Nanobody mutations at a site on the copper chaperone PCu(A)C

A surface that mixes methionines and aromatic rings with charged side chains and exposed backbone poses a chemical problem: a binder must cover the greasy parts without stranding polar groups away from water. Here that surface belongs to the copper chaperone PCu(A)C from Bacteriovoracales, and the binder is a nanobody. All structures and binding effects described are predicted by computer, not measured in a laboratory.

The target sequence, which may be one domain of the protein: MKTIISTFLMSATLFAGAITAKDPYVRVMPPGASASAGFVVFENSSDKDIKIIGANTDFAGTTELHTHEIKEGIMQMRKVESMTVPAKGKLVLKPHGKHLMFFDLKKNLKPNDKVQIKFKLSNDETLDATFMARDLKSKH

The starting nanobody: QVQLVESGGALVQPGGSLRLSCAASGFLVSGAVLRWYRQAPGKEREWVAGMNGRSGKTSYEDSVKGRFTISRDDARNTVYLQMNSLKPEDTAVYYCNVFMWEDYWGQGTQVTVSS

Here is the predicted structure of the unmutated complex.
């Protein structure tokens, strides 16, 4: 009697969400600083616009979506309620542009620490992203 | 163009008081994260005080709590550090800092607490 061992190869079908995060990082701040900023490129593989409508993380009390604004020649940042990731396109969060603000920091981040940020999307999904803490030298 | 100009640093005796000013241009202090740092000779720059310009919430390093007060004047677009009960350990160059998406620094003002 020959025993046939059938090996079941399970093909894992990975369903990635329509929105992915590229090159995500948060600023390392000196000890005791109560605020920081975060940056990322969101990519949208779908044929529909999707909005980032919220963010939260355990390392900060409040996470806000912000934009750069110039009003009457004066630079400032302003909270926004959402940011659109265009269909088949990108949303770039960068210095002097759209960005994340973290207030009431609960931890002193060190270079290369990893933090989890959860984004709420307009399509009732969430995006979990691992952000790396980066120590960017300040100019002047 | 963002600029920060500190002033008010001086030589003062122990127990004295001093008020530092930081005149800002190119942005509104009411919309930014406002901070004071200091650097003593041979030491790392350290955070002293902070204010969320939108909410007005303040925070302080433990060694200055109750002695130092951060404040602002929106009409003058200026940030202040009131320093009371000064000690020799407070001797440092004091830096104004504004944080929005990155750091903006002033040139610093020297505070010396000595007999």
């Amino acid at each position: 009697m020959k025993t046939i061992i059938s090996t079941f190869l399970m093909s894992a079908t990975l369903f990635a969400g329509a929105i992915t995060a590229k090159d995500p990082y948060v600023r390392v701040m000196p000890p005791g600083a109560s605020a920081s900023a975060g940056f990322v490129v969101f990519e949208n593989s779908s044929d529909k616009d999707i909005k980032i409508i919220g963010a939260n993380t355990d390392f900060a009390g409040t996470t806000e979506l912000h934009t750069h604004e110039i009003k009457e020649g004066i630079m400032q940042m302003r909270k926004v309620e959402s940011m659109t990731v265009p269909a088949k396109g990108k949303l770039v969060l960068k210095p002097h542009g759209k960005h994340l603000m973290f207030f009431d920091l609960k931890k002193n981040l060190k270079p290369n620490d990893k933090v989890q940020i959860k984004f709420k999307l307009s399509n009732d999904e969430t995006l979990d992203a691992t952000f790396m803490a980066r120590d960017l030298k300040s100019k002047h | 163009q963002v600029q920060l100009v500190e002033s008010g640093g001086a030589l003062v005796q122990p127990g004295g008081s001093l008020r530092l000013s930081c005149a800002a241009s190119g942005f509104l202090v009411s919309g930014a994260v406002l901070r004071w740092y200091r650097q003593a000779p041979g030491k790392e720059r350290e955070w002293v005080a902070g204010m969320n310009g939108r909410s007005g919430k303040t925070s302080y390093e433990d060694s200055v709590k109750g002695r130092f007060t951060i404040s602002r004047d929106d009409a003058r677009n200026t940030v202040y550090l009131q320093m009371n009960s000064l000690k020799p350990e407070d001797t440092a160059v004091y830096y104004c800092n504004v944080f929005m998406w990155e750091d903006y620094w002033g040139q610093g003002t020297q505070v010396t607490v000595s007999s």

Numbering is sequential along each chain and follows no antibody scheme. Every mutation is in the binder, and each candidate is made from the running best, initially the starting nanobody, and compared with it.

1. What does R54I+D103E do, given that R54 in CDR2 forms a salt bridge with target E64, while D103 in CDR3 pairs with target R27 and hydrogen-bonds to target S138? The candidate ranks lower and is dropped. I54 lies against target M77, E103 against target M29 and P30, and CDR1 gains two backbone hydrogen bonds. These gains probably cannot repay the lost salt bridges.

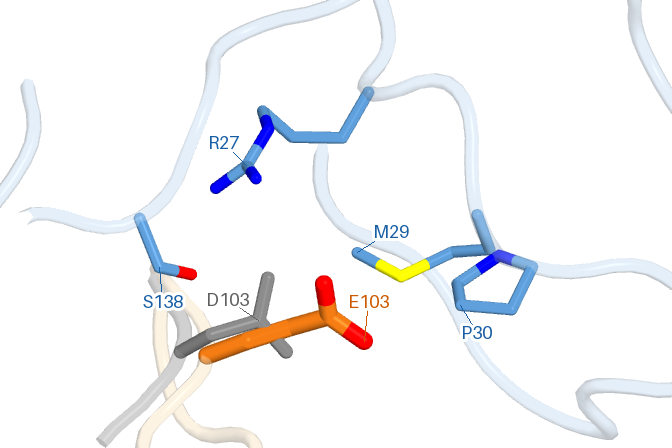
D103E is shown near target R27, M29, P30 and S138, with the old side chain gray, the new one orange and target residues blue. Dashes in these pictures mark polar contacts in a single prediction; the text goes by what most predictions agree on, which may be fewer bonds.

2. How does K57R+D103E fare, where K57 in CDR2 pairs with target D104, and D103 contacts target R27 and S138? Predicted affinity decreases, so neither mutation stays. R57 keeps its salt bridge. E103 retains target S138 but exchanges R27 for M29, and binder W105 leaves target H140. Both glutamate candidates lose the R27 pairing, suggesting that the longer acid fits poorly, though D103E is never tested alone.

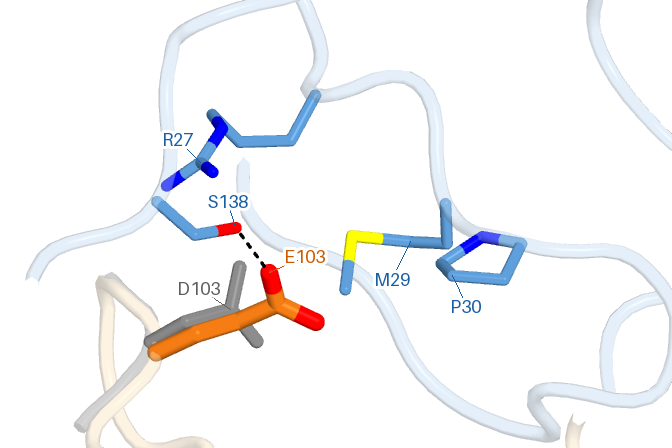
D103E is shown with target R27, M29, P30 and S138.

3. G31 in CDR1 grazes target M77, and N52 in CDR2 rests on target F103, so what follows from G31D+N52L? The result is a poorer predicted binder and is set aside. D31 only brushes target Q76 and M77, as L52 does target S34 and D104. Losing the F103 contact or adding an unpaired charge could be responsible.

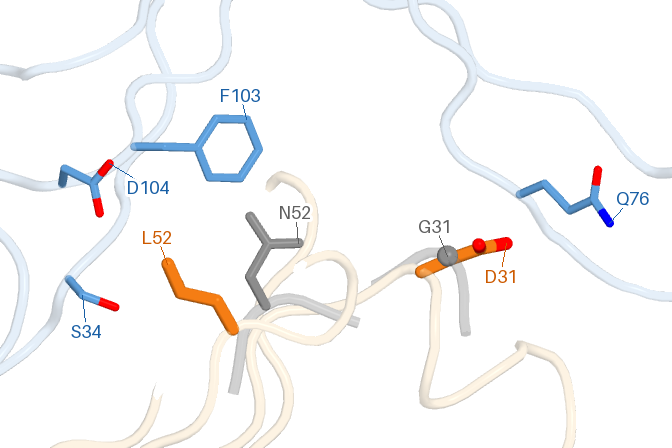
G31D+N52L is shown with target S34, Q76, F103 and D104.

4. What happens with F27V, which replaces a CDR1 ring lying against target M75? The modelled interaction gets stronger, and this becomes the running best. V27 hardly reaches target I74 and M75. Binder L28, however, trades its contact with I74 for a backbone hydrogen bond to M75, and binder M100 now meets M75 too. The smaller side chain may let the loop settle along this target strand.

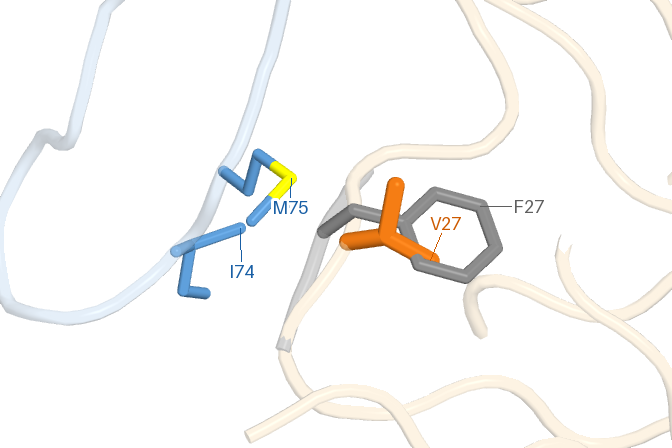
F27V is shown with target I74 and M75.

5. What is the effect of G31A+A32I, at two CDR1 positions that only skim target M77? This candidate is predicted to bind more weakly and is discarded. The larger residues still only skim M77, while binder L28 returns to target I74, losing target Q76 and the backbone bond to M75. The extra bulk probably shifts the loop.

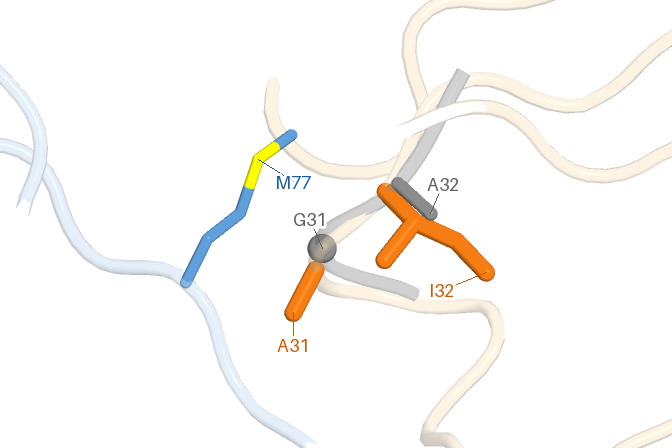
G31A+A32I is shown with target M77.

6. M100 in CDR3 lies across target M75, Q76 and M77, so where does M100N rank? It ranks lower, and methionine stays. N100 keeps only M77, and binder V2, E102 and W105 lose packing against target M75, H96 and H140, respectively. A short polar amide seems a poor substitute for a flexible nonpolar chain among methionines.

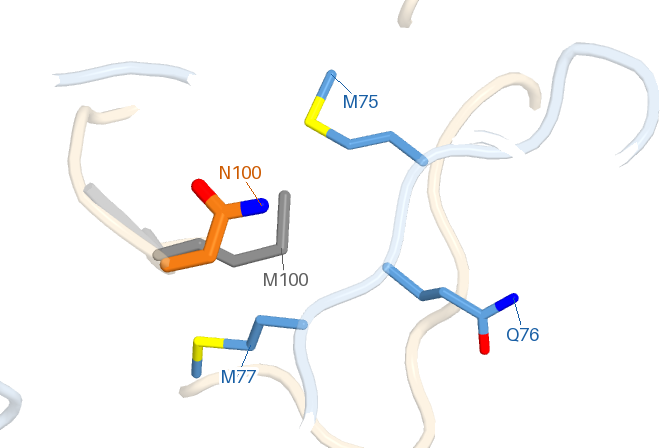
M100N is shown with target M75, Q76 and M77.

7. What comes of V29I+R35F in CDR1, where V29 has no lasting target contact and R35 hydrogen-bonds to the backbone of target A35? Predicted affinity increases, and both mutations are carried forward. I29 likewise makes no stable contact, and F35 lightly touches target M29, S34 and A35. A neutral ring may suit this uncharged patch, but such faint contacts explain little, and this candidate alone cannot separate the two mutations.

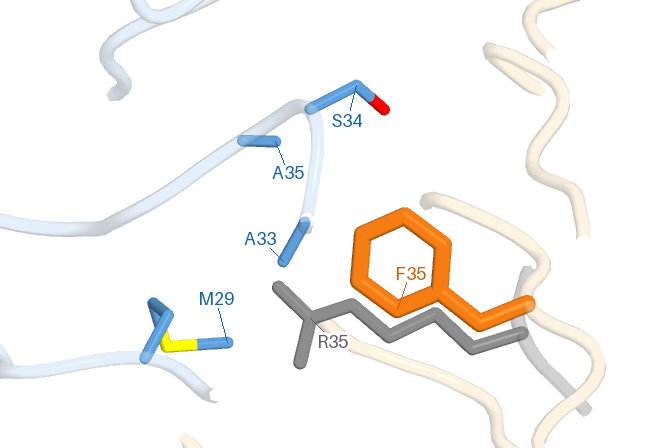
R35F is shown with target M29, A33, S34 and A35.

8. F99 in CDR3 sits among target R27, M29, S36, A37 and M101, so what does F99V do? The modelled interaction gets much weaker, and the running best stands. V99 reaches only M29, while binder W47 loses target A33 and binder S59 loses its hydrogen bond to target S34. Valine is nonpolar but apparently cannot fill the ring's space.

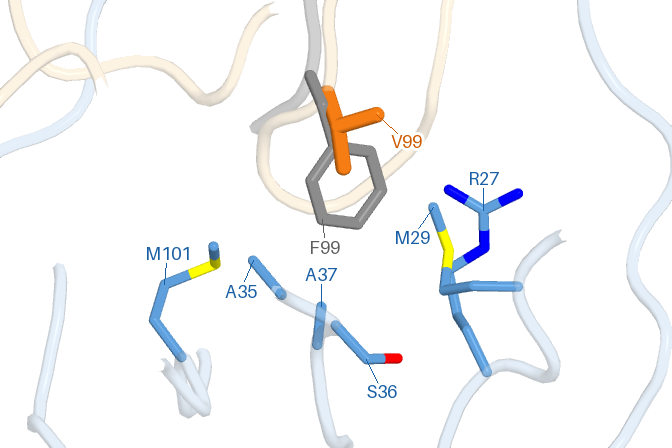
F99V is shown with target R27, M29, S36, A37 and M101.

9. How does F99N compare, putting an amide in place of the ring that touches those same target residues? It is a far poorer predicted binder than the running best and is dropped. N99 makes only glancing contact with target R27, M29 and M77. It probably sacrifices the ring's packing without gaining hydrogen bonds in return.

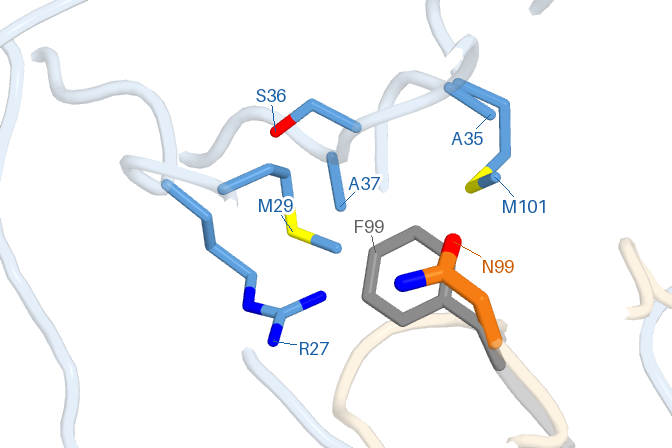
F99N is shown with target R27, M29, S36, A37 and M101.

10. What results from S59Y, at a CDR2 serine that hydrogen-bonds to target S34? The candidate is predicted to bind more tightly and becomes the running best. Y59 rests against target S34 and D104 and hydrogen-bonds to D104, while binder W101 gains target Q76. Tyrosine likely helps by adding a broad surface while still offering a hydroxyl.

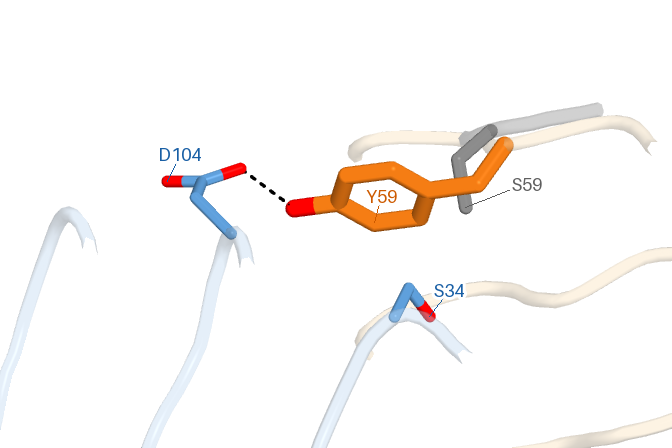
S59Y is shown with target S34 and D104.

11. How does L28V+R54H fare, given that L28 in CDR1 touches target Q76 and bonds to the backbone of target M75, while R54 pairs with target E64? Predicted affinity decreases sharply, and neither mutation is kept. V28 preserves both contacts, but H54 lies against target K79 without the salt bridge, and binder W101 loses target Q76 and M77. The broken charge pair is a plausible cause, although a role for L28V cannot be excluded.

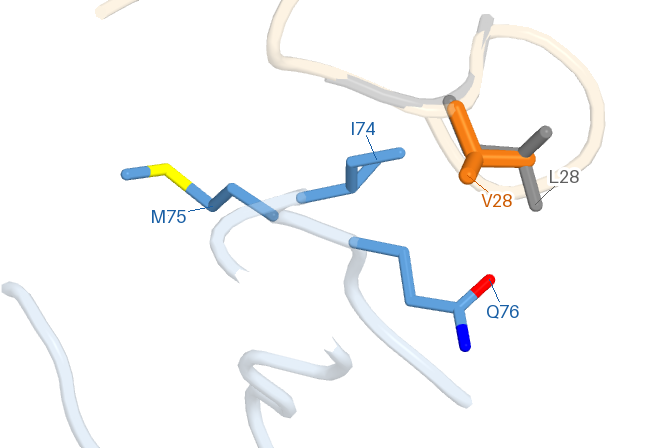
L28V is shown with target I74, M75 and Q76.

12. With F35 now resting on target A35, what happens when F35R restores the original arginine? The candidate ranks lower, so F35 remains. R35 regains its hydrogen bond to the backbone of A35, and binder W101 gains a backbone hydrogen bond to target R27 but loses target Q76. Since binder I29 is unchanged, this isolates a preference for phenylalanine, perhaps because partly burying a charge costs more than the hydrogen bond returns.

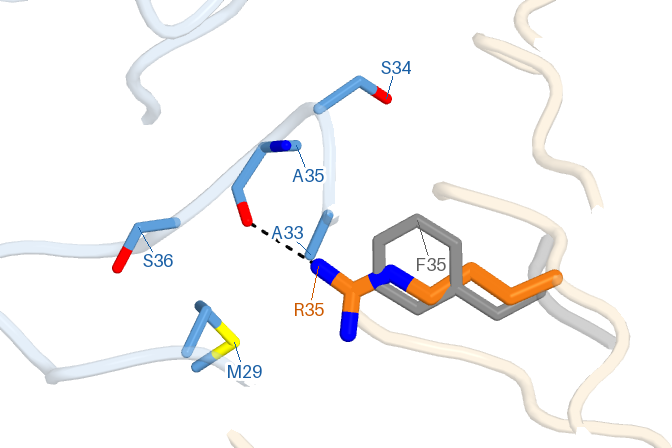
F35R is shown with target M29, A33, S34, A35 and S36.

13. What does E102D do to a design whose CDR3 glutamate touches and hydrogen-bonds to target H96? Predicted affinity is essentially unchanged, and the running best keeps E102. D102 forms a salt bridge with target R27 instead, and binder V27 meets target M75. One polar interaction seems to substitute for another.

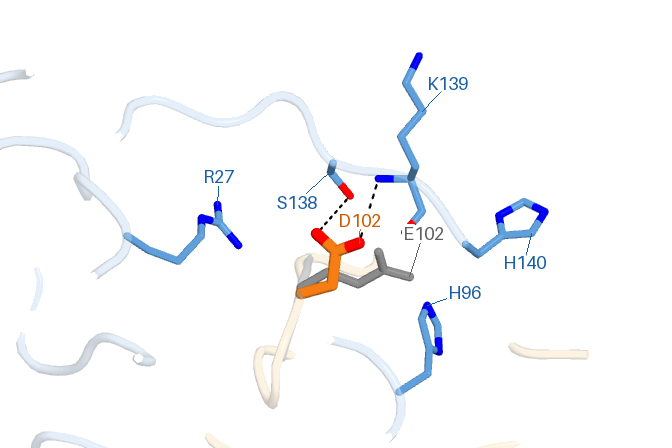
E102D is shown with target R27, H96, S138, K139 and H140.

14. F99 now contacts target M29, S36, A37 and M101, so what follows from F99W? The candidate is predicted to bind much more weakly and is discarded. W99 keeps those partners and adds target R27, and binder V27 gains target M75, but binder W101 loses target Q76 and M77. The larger ring may displace its neighbor, although the contacts do not fully explain so large a drop.

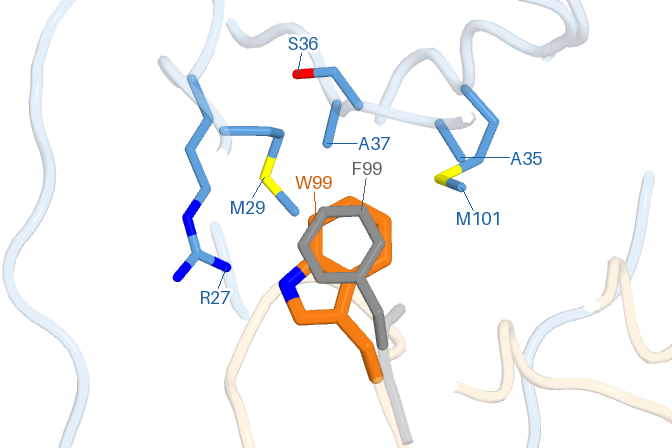
F99W is shown with target R27, M29, S36, A37 and M101.

15. What comes of W101Y, where the CDR3 tryptophan nestles among target F39, H68, M75, Q76, M77, P95, H96 and H99 and hydrogen-bonds to H96? The modelled interaction gets weaker, and W101 stays. Y101 adds a hydrogen bond to target H68 and a backbone one to target R27, but no longer reaches M75, Q76 or M77. Tryptophan's wider ring appears to be worth more than the added polar contacts.

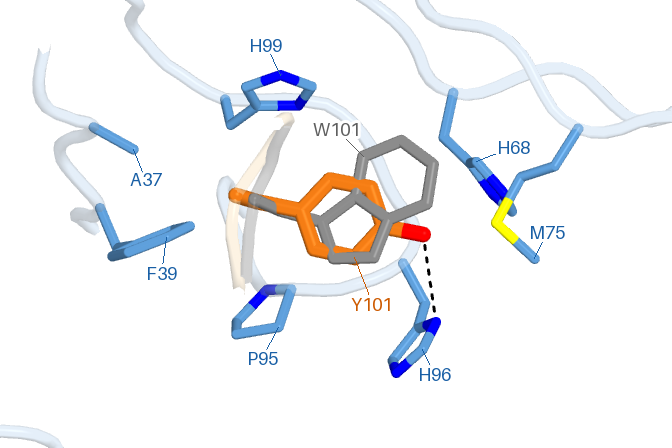
W101Y is shown with target F39, H68, M75, P95, H96 and H99.

The best design overall is candidate 10, which carries F27V+V29I+R35F+S59Y. It ranks far higher than the starting nanobody, and its interface is predicted with confidence.

Its sequence: QVQLVESGGALVQPGGSLRLSCAASGVLISGAVLFWYRQAPGKEREWVAGMNGRSGKTYYEDSVKGRFTISRDDARNTVYLQMNSLKPEDTAVYYCNVFMWEDYWGQGTQVTVSS

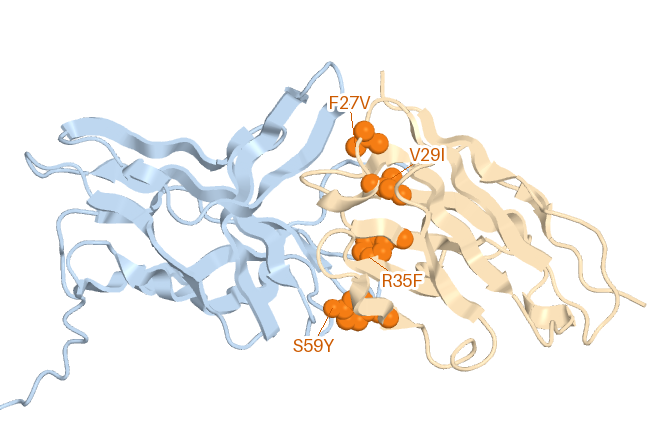
The whole final complex is shown with the target pale blue, the binder pale orange and the side chains of F27V+V29I+R35F+S59Y as orange spheres.

Against this target, the predictions favor a closely fitted nonpolar core in CDR3. Binder position 99 prefers phenylalanine against target M29, S36, A37 and M101, with the smaller, polar and larger replacements all ranking far lower. Methionine at 100 covers target M75 to M77, and tryptophan at 101 spans that strand and the nearby target histidines.

Around this core, the predictions favor valine over phenylalanine at binder position 27, with CDR1 bonded to the backbone of target M75. They also favor phenylalanine over arginine at 35, and tyrosine at 59 facing target S34 and D104. Position 102 accepts either acid. The best design keeps salt bridges from binder R54, K57 and D103 to target E64, D104 and R27, respectively, though none is tested alone.

The changes to avoid, by these predictions, are resizing the core rings, breaking those charge pairs and, less certainly, enlarging binder positions 31 and 32 or replacing N52. An added hydrogen bond is not expected to help here if it costs well-fitted nonpolar contact.